Designing a minibinder against a MalT-like TPR domain

The target is a MalT-like TPR region domain-containing protein from Cytophagales, and the sequence here may be just one domain of it. TPR, or tetratricopeptide repeat, folds are built from stacked pairs of helices.

Target sequence: MNTDVQNYLQQAKQFRQNNDYNASLNILNQAYNVCAKNDYASLGKIYAFFGQIERDQQALNKALLMYNKALGEFRKISDNVKVTHTVRHIADLHQALGQHHIAEENYQMVLTSYRKSEETAGLDLANALRGFALLQEGLGNNTAAKNAWTEARAIYLSADIQAGVEECDGHLVKL

The starting binder, 66 residues long: MRRELTSFMKSMLRNPRARAILRSIASSSGILSSSSSSEEEEEEALESVLSSFSEKDLEKFQELFE

Predicted starting complex, target first:
Amino acid sequence: MNTDVQNYLQQAKQFRQNNDYNASLNILNQAYNVCAKNDYASLGKIYAFFGQIERDQQALNKALLMYNKALGEFRKISDNVKVTHTVRHIADLHQALGQHHIAEENYQMVLTSYRKSEETAGLDLANALRGFALLQEGLGNNTAAKNAWTEARAIYLSADIQAGVEECDGHLVKL
Amino acid sequence: MRRELTSFMKSMLRNPRARAILRSIASSSGILSSSSSSEEEEEEALESVLSSFSEKDLEKFQELFE
């Protein structure tokens, strides 16, 4: 049975879920080494996985580098869904790094993209609105934050994601 | 009745965003007192909330981190 990138990605996911970040990174390097140079979809996924592991370890600048590489690969195949999702992760990282102007620009791009698409996955929009709301709170823009939390709450509620509703309510009562 | 914590659930207890959400749930549901908490009391409360999730609720909780 041959080994391919998808088997390696599944193994890396299991290691990541067990907090075995060294084993997960090692498996991801193996996926990268066997990945065809023109398999942009797989390369994008590999880079995004590197980004997730680095983010989980609080290596924010390394995570940002990896997500930017993932973004480049997903743009080569015009995968707008993965492009938008990756830009949201980049926005979250810029916010965590205190780079609020860049974070806001990226969140605005993400929200604009999701609102243009009638096939938007609602949870992706809610997660983007959550990140945007946190940013607006930090900037003191309480009206913008309240609007974003309210919209995210409605999406989490309709998806029956109670933890998301509780997080939104916890912020809304303070605004 | 509750399952033991999976490896994923254990990783969420180390995730700062997940911990903040679980803390909010614990407080709103009365599992965690607002007046005092030791670190041990807080950890038990977070574990209790997470352990109480059905498999469907746990999958939905995971969606917040995707």

The site on the target is mostly helical. It runs from Arg16, Gln17 and Asn19, past Arg55, Arg88, Leu123, Asn127 and Arg130, to the stretch between Tyr156 and Gly170. All structures and binding outcomes below are computer predictions, and none has been measured.

Each mutant is built on the running best and compared with it. Substitutions always refer to the binder, and those joined by a plus sign are made together. The starting design, our first running best, cannot be placed on the target with confidence, so its residues have no dependable contacts.

1. The first mutant, p.Pro16Thr, replaces a rigid proline in the binder's second helix with a small polar residue. Predicted binding is essentially unchanged. The placement remains uncertain, leaving no contacts to interpret, and we keep the starting design.

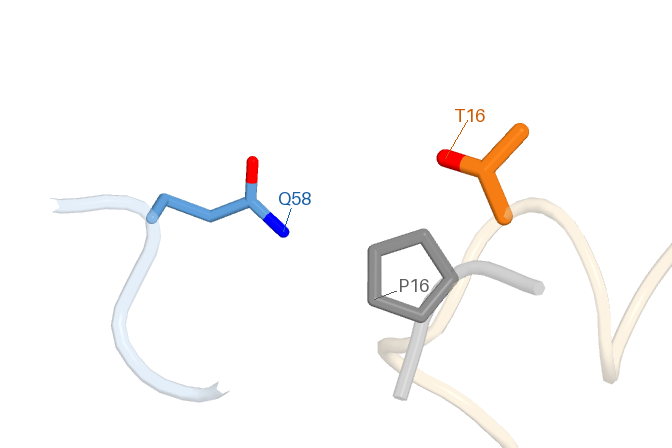
Close-up of p.Pro16Thr with target Gln58, showing the old side chain in gray, the new one in orange and the target residue in blue. The close-ups each come from a single predicted structure, whose polar contacts are dashed; some don't hold up in repeat predictions, and the text doesn't count them.

2. In p.Ile21Ser + p.Glu66Asp, the second helix loses a hydrophobic side chain and the C-terminal acid is shortened; neither old residue has a known partner. The predicted effect is negative. This mutant also lacks a reliable placement, so contacts cannot explain the decline, and it is set aside.

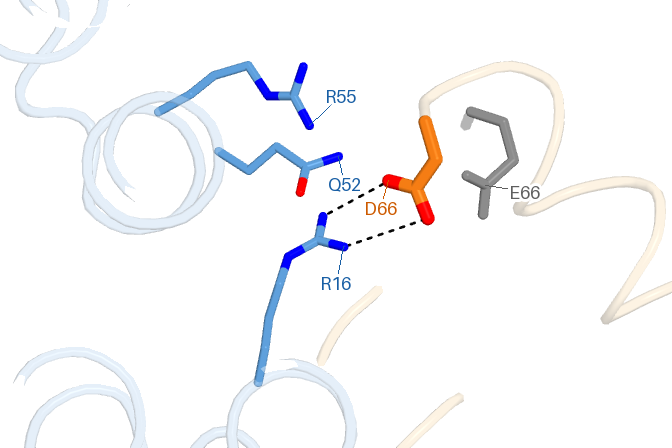
Close-up of p.Glu66Asp with target Arg16, Gln52 and Arg55.

3. Next, p.Arg14Tyr + p.Phe65Ile alters the first and fourth helices, again at positions without established contacts. Predicted binding stays about level. The binder does now take up a definite position, with its Tyr14 against target Asn19 and Tyr21 and its Ile65 making no consistent contact. That alone brings no advantage, and the starting design remains the running best.

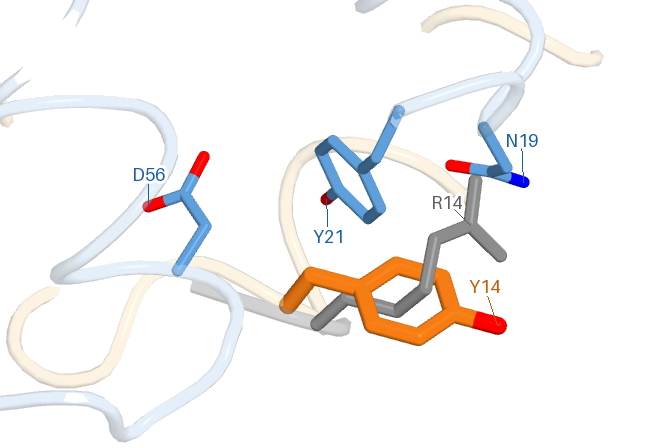
Close-up of p.Arg14Tyr with target Asn19, Tyr21 and Asp56, with the old binder overlaid on the new pose.

4. The mutant p.Phe8Leu + p.Lys60Arg + p.Leu64Ser trims an aromatic residue in the first helix and, in the fourth, exchanges one base for another and makes a leucine polar. None of the three has a known partner. The combination is expected to hurt. With the placement unresolved, the cause is unclear, and we discard it.

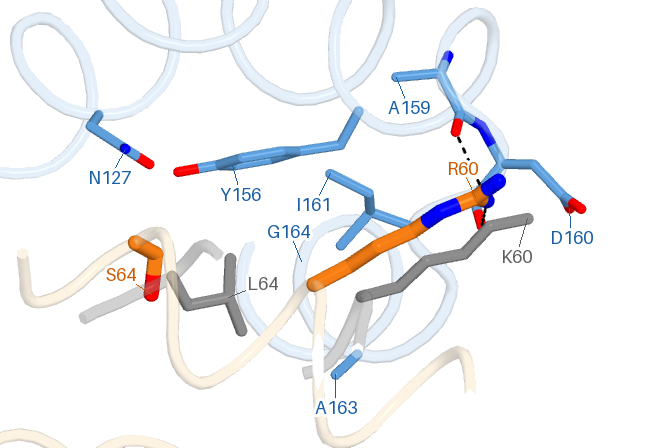
Close-up of p.Lys60Arg + p.Leu64Ser with target residues including Tyr156, Asp160, Ile161 and Ala163.

5. With p.Glu63Lys + p.Phe65Met, the fourth helix has one charge reversed and one ring exchanged for a flexible chain, at positions with no dependable contacts so far. Predicted binding is stronger, and this becomes the running best. The binder now has a defined position: its Lys63 lies against target Leu123 and forms a backbone hydrogen bond with target Asn127, while its Met65 has no consistent partner. Lysine's long hydrocarbon stem plausibly suits the leucine, although either substitution could be responsible.

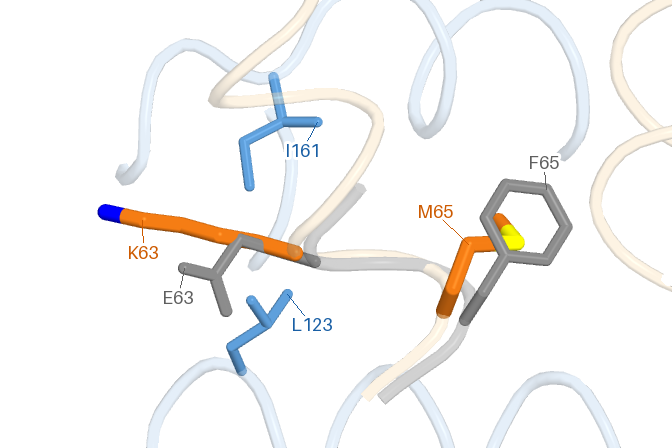
Close-up of p.Glu63Lys + p.Phe65Met with target Leu123 and Ile161.

6. Now consider p.Ser7Tyr + p.Pro16Gln + p.Lys60Asn. Binder Ser7 hydrogen-bonds to target Asn18, and binder Pro16 grazes target Gln58. Binder Lys60 rests on target Asp160 and Ile161, forming a salt bridge with the aspartate and a hydrogen bond to its backbone. The set is predicted to diminish binding and is dropped. The defined placement disappears. Losing the salt bridge is a reasonable suspect, since asparagine is short and neutral, but the other substitutions may contribute.

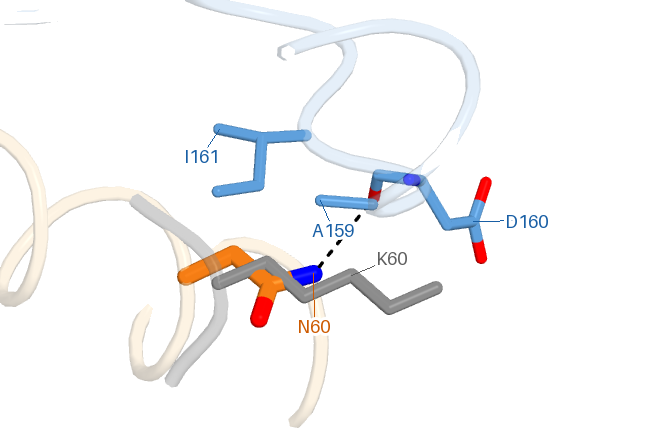
Close-up of p.Lys60Asn with target Ala159, Asp160 and Ile161.

7. In p.Ser11Leu + p.Ala20Arg, two small residues grow. Binder Ser11, in the first helix, sits against target Gln17, and binder Ala20, in the second, lightly brushes target Arg130 and Glu167. Predicted binding is much weaker, so neither is kept. The binder can no longer be placed reliably. Either larger side chain might crowd the interface, and the new arginine might also be repelled by target Arg130.

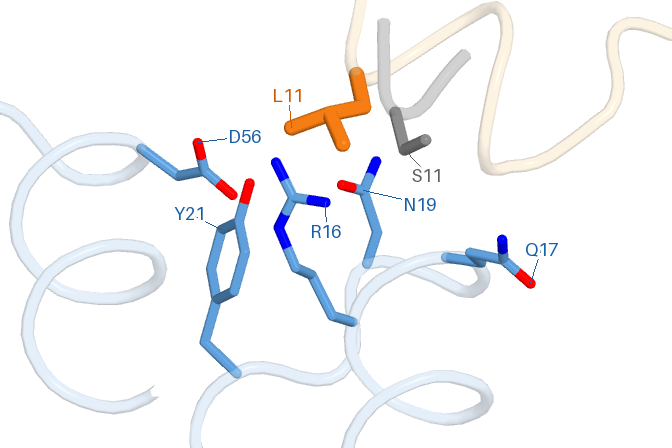
Close-up of p.Ser11Leu with target residues including Arg16, Gln17 and Asn19.

8. The pair p.Ser7Glu + p.Glu66Asp changes the serine that hydrogen-bonds to target Asn18 and the terminal residue, which has a backbone hydrogen bond with target Arg88. The predicted effect is neutral, and the running best stands. Binder Glu7 still touches target Asn18, without the hydrogen bond, and binder Asp66 has backbone hydrogen bonds with target Arg88 and His89. Elsewhere, binder Arg17 leaves target Arg88 and pairs with target Glu167, while binder Lys60 stops packing against target Asp160. Small gains and losses may cancel.

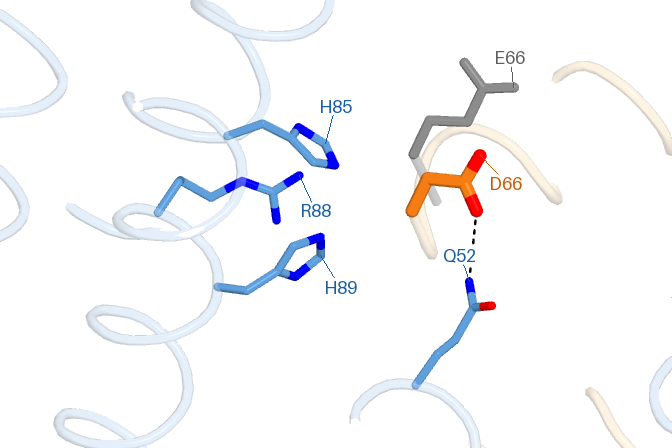
Close-up of p.Glu66Asp with target Gln52, His85, Arg88 and His89.

9. The mutant p.Phe8Arg + p.Ser11Ala + p.Ser29Arg spans the first two helices. Binder Phe8 skims target Gln17, binder Ser11 rests against the same residue, and binder Ser29 has no lasting contact. Predicted binding is much stronger, and all three enter the running best. Binder Arg29 forms a salt bridge with target Glu166, Ala11 settles against target Asn19, and Arg8 still only skims target Gln17. Binder Pro16 also closes on target Gln58. A long base reaching an acid that serine could not is an attractive explanation, but the three effects are not separated.

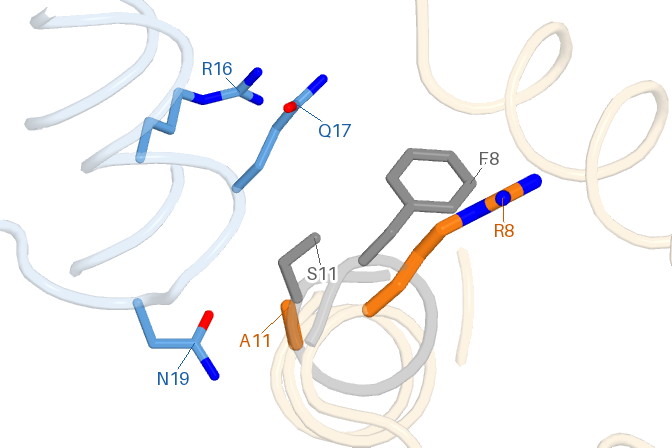
Close-up of p.Phe8Arg + p.Ser11Ala with target Arg16, Gln17 and Asn19.

10. Two tyrosines arrive in p.Ala11Tyr + p.Leu64Tyr. Binder Ala11 touches target Asn19, and binder Leu64 nestles among target Tyr156, Ile161 and Ala163. The predicted effect is negative, and the mutant is not retained. Binder Tyr11 spreads over target Arg16, Gln17 and Asn19, hydrogen-bonding to the arginine. Binder Tyr64 keeps target Ile161 but trades Tyr156 and Ala163 for Leu123 and a backbone hydrogen bond with Asn127, while binder Lys63 loses target Leu123. The rings may disturb a snug fit, so added contacts need not mean a better interface.

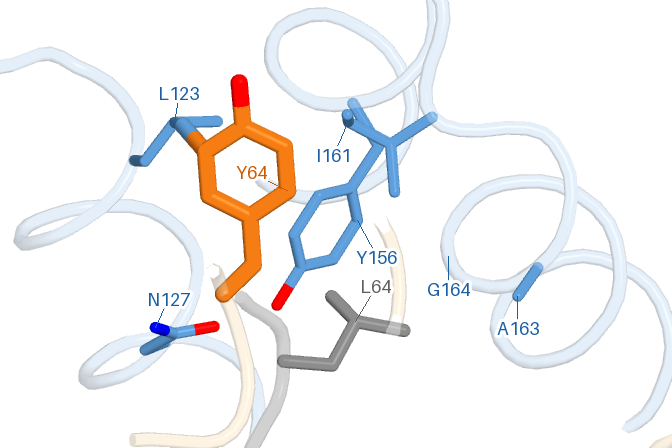
Close-up of p.Leu64Tyr with target residues including Leu123, Asn127, Tyr156, Ile161 and Ala163.

11. The single substitution p.Ser24Tyr enlarges a second-helix residue that lies against target Glu167. It is expected to hurt binding badly and is rejected. The tyrosine rests on target His171 instead, and binder Ile21 loses its contact with target Arg130. There is probably too little room here for a ring, which would push the helix out of position.

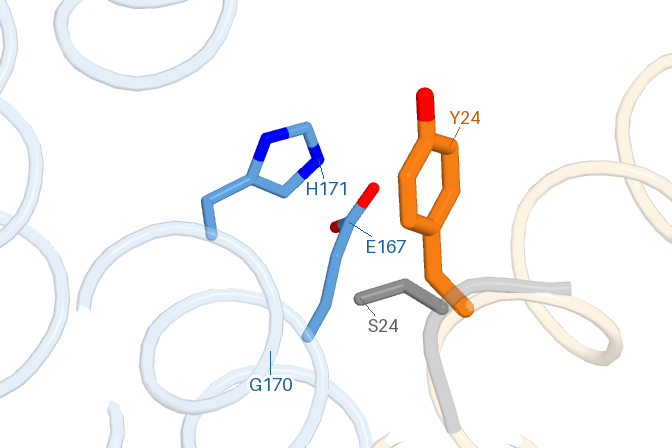
Close-up of p.Ser24Tyr with target Glu167, Gly170 and His171.

12. In p.Lys10Arg + p.Ala11Ile + p.Arg29Ala, binder Lys10 has no regular partner, Ala11 touches target Asn19, and Arg29 pairs with target Glu166. Predicted binding is far weaker, leaving the running best as it is. Binder Arg10 and Ala29 make no persistent contact, and Ile11 shifts to target Gln17. The lost salt bridge and the extra bulk at position 11 are both plausible causes. Leucine, tyrosine and isoleucine at 11 have each appeared in poorer mutants, though always alongside other substitutions.

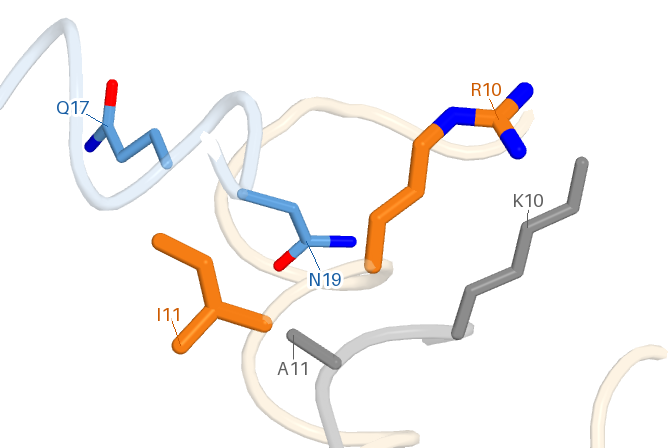
Close-up of p.Lys10Arg + p.Ala11Ile with target Gln17 and Asn19.

13. The substitution p.Arg17Asp reverses a charge in the second helix. Binder Arg17 forms a salt bridge with target Asp92 but also lies close to target Arg88 and Arg130. The reversal is predicted to boost binding and joins the running best. Binder Asp17 pairs with target Arg55, while binder Ser24, Ile25 and Leu64 gain contacts with target His171, Glu167 and Gly164, respectively. An acid probably suits this arginine-rich neighborhood because it relieves repulsion while still finding a partner.

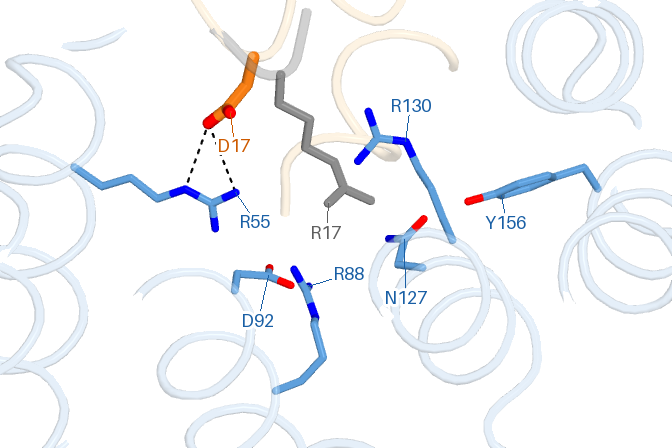
Close-up of p.Arg17Asp with target residues including Arg55, Arg88, Asp92 and Arg130.

14. Next is p.Ser24Gly + p.Ser54Asn. Binder Ser24 touches target Glu167 and now hydrogen-bonds to target His171, whereas binder Ser54, in a loop, has no stable contact. The predicted effect is positive, and both are carried forward. Binder Gly24 only grazes target Glu166, Glu167 and Gly170, and Asn54 still has no partner. However, binder Ser28 now meets target Glu166, and binder Arg8 gains hydrogen bonds involving the backbone with target Gln17 and Asn19. Removing the side chain may let the helix sit closer, which fits the tyrosine result, though a contribution from Asn54 cannot be excluded.

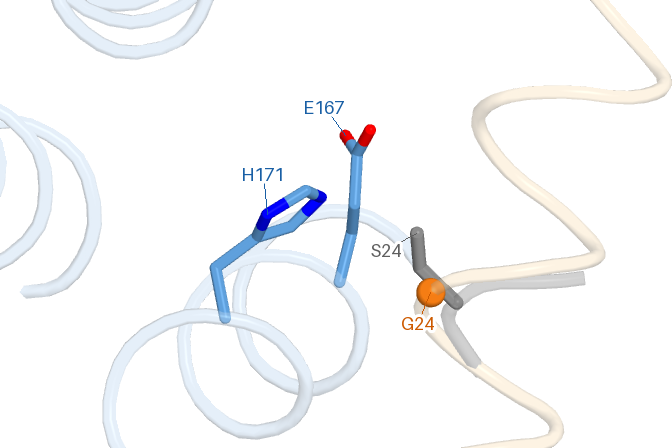
Close-up of p.Ser24Gly with target Glu167 and His171.

15. In p.Ile25Pro + p.Phe61Trp, the second-helix isoleucine lies across target Ala163, Glu166 and Glu167, and the fourth-helix phenylalanine also touches target Ala163. Predicted binding is drastically weaker, and we discard the pair. No reliable placement remains. Proline lacks the amide hydrogen needed for helical hydrogen bonding, and tryptophan may be too large, so either could be the cause.

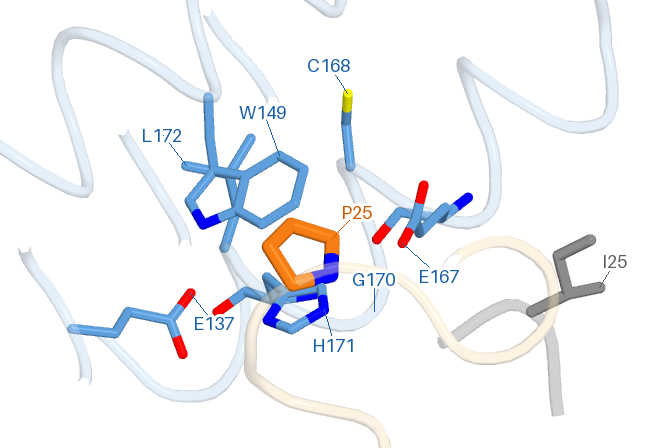
Close-up of p.Ile25Pro with target residues including Glu167, Gly170 and His171, with the mutant overlaid on the earlier design's pose.

16. The mutant p.Arg3Phe + p.Glu66Asp changes both ends of the chain. Binder Arg3 has no consistent partner, and binder Glu66 has backbone hydrogen bonds with target Arg88 and Asn127. Predicted binding is about the same, so the running best stays. Binder Phe3 finds no partner either. Binder Asp66 keeps the bond to target Arg88, loses that to Asn127 and forms a salt bridge with target Arg16. Binder Phe61 and Gln62 lose contacts with target Ala163 and Gln17, respectively, perhaps offsetting the new bridge.

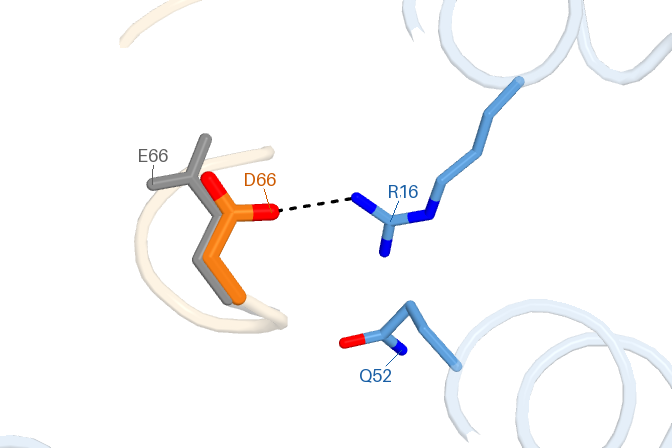
Close-up of p.Glu66Asp with target Arg16 and Gln52.

The best design overall is mutant 14, which differs from the start by p.Phe8Arg + p.Ser11Ala + p.Arg17Asp + p.Ser24Gly + p.Ser29Arg + p.Ser54Asn + p.Glu63Lys + p.Phe65Met. Its interface is modelled with confidence, and its predicted binding is much stronger than that of the starting design.

Final sequence: MRRELTSRMKAMLRNPDARAILRGIASSRGILSSSSSSEEEEEEALESVLSSFNEKDLEKFQKLME

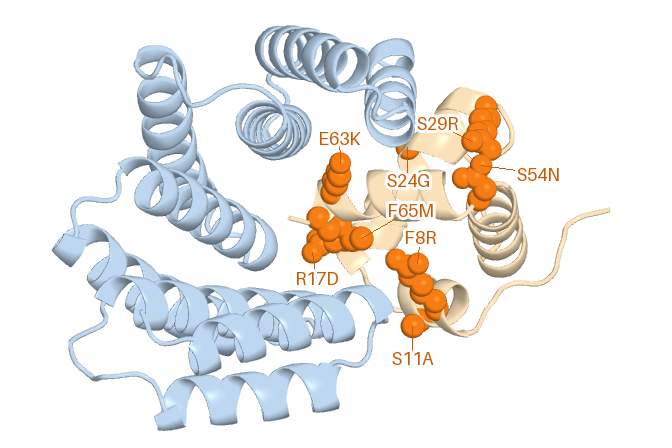
The whole final complex, with the target in pale blue, the binder in pale orange and the side chains that differ from the start as orange spheres.

What does this target want from a binder? In the second helix, the predictions favor an acid at 17 for target Arg55, very little side chain at 24, and a long base at 29 for target Glu166. Binder Ile21 and Ile25 supply packing against target Arg130 and the surface around Ala163 and Glu167. The evidence is cleanest at 17 and 24, the interface positions where a lone substitution changes the prediction.

In the fourth helix, the favored design has Lys60 paired with target Asp160, Phe61 on target Ala163, Lys63 along target Leu123, and Leu64 among target Tyr156, Ile161, Ala163 and Gly164. In the first, it has Arg8 and a small residue at 11 beside target Gln17 and Asn19. At the C terminus, glutamate and aspartate appear about equally acceptable.

The predictions argue against a ring at binder position 24 and against arginine at 17, close to the target's own arginines. More tentatively, because the substitutions come in groups, they disfavor bulk at 11 or 20, larger rings at 61 or 64, proline at 25, and removal of the positive charge at 29 or 60.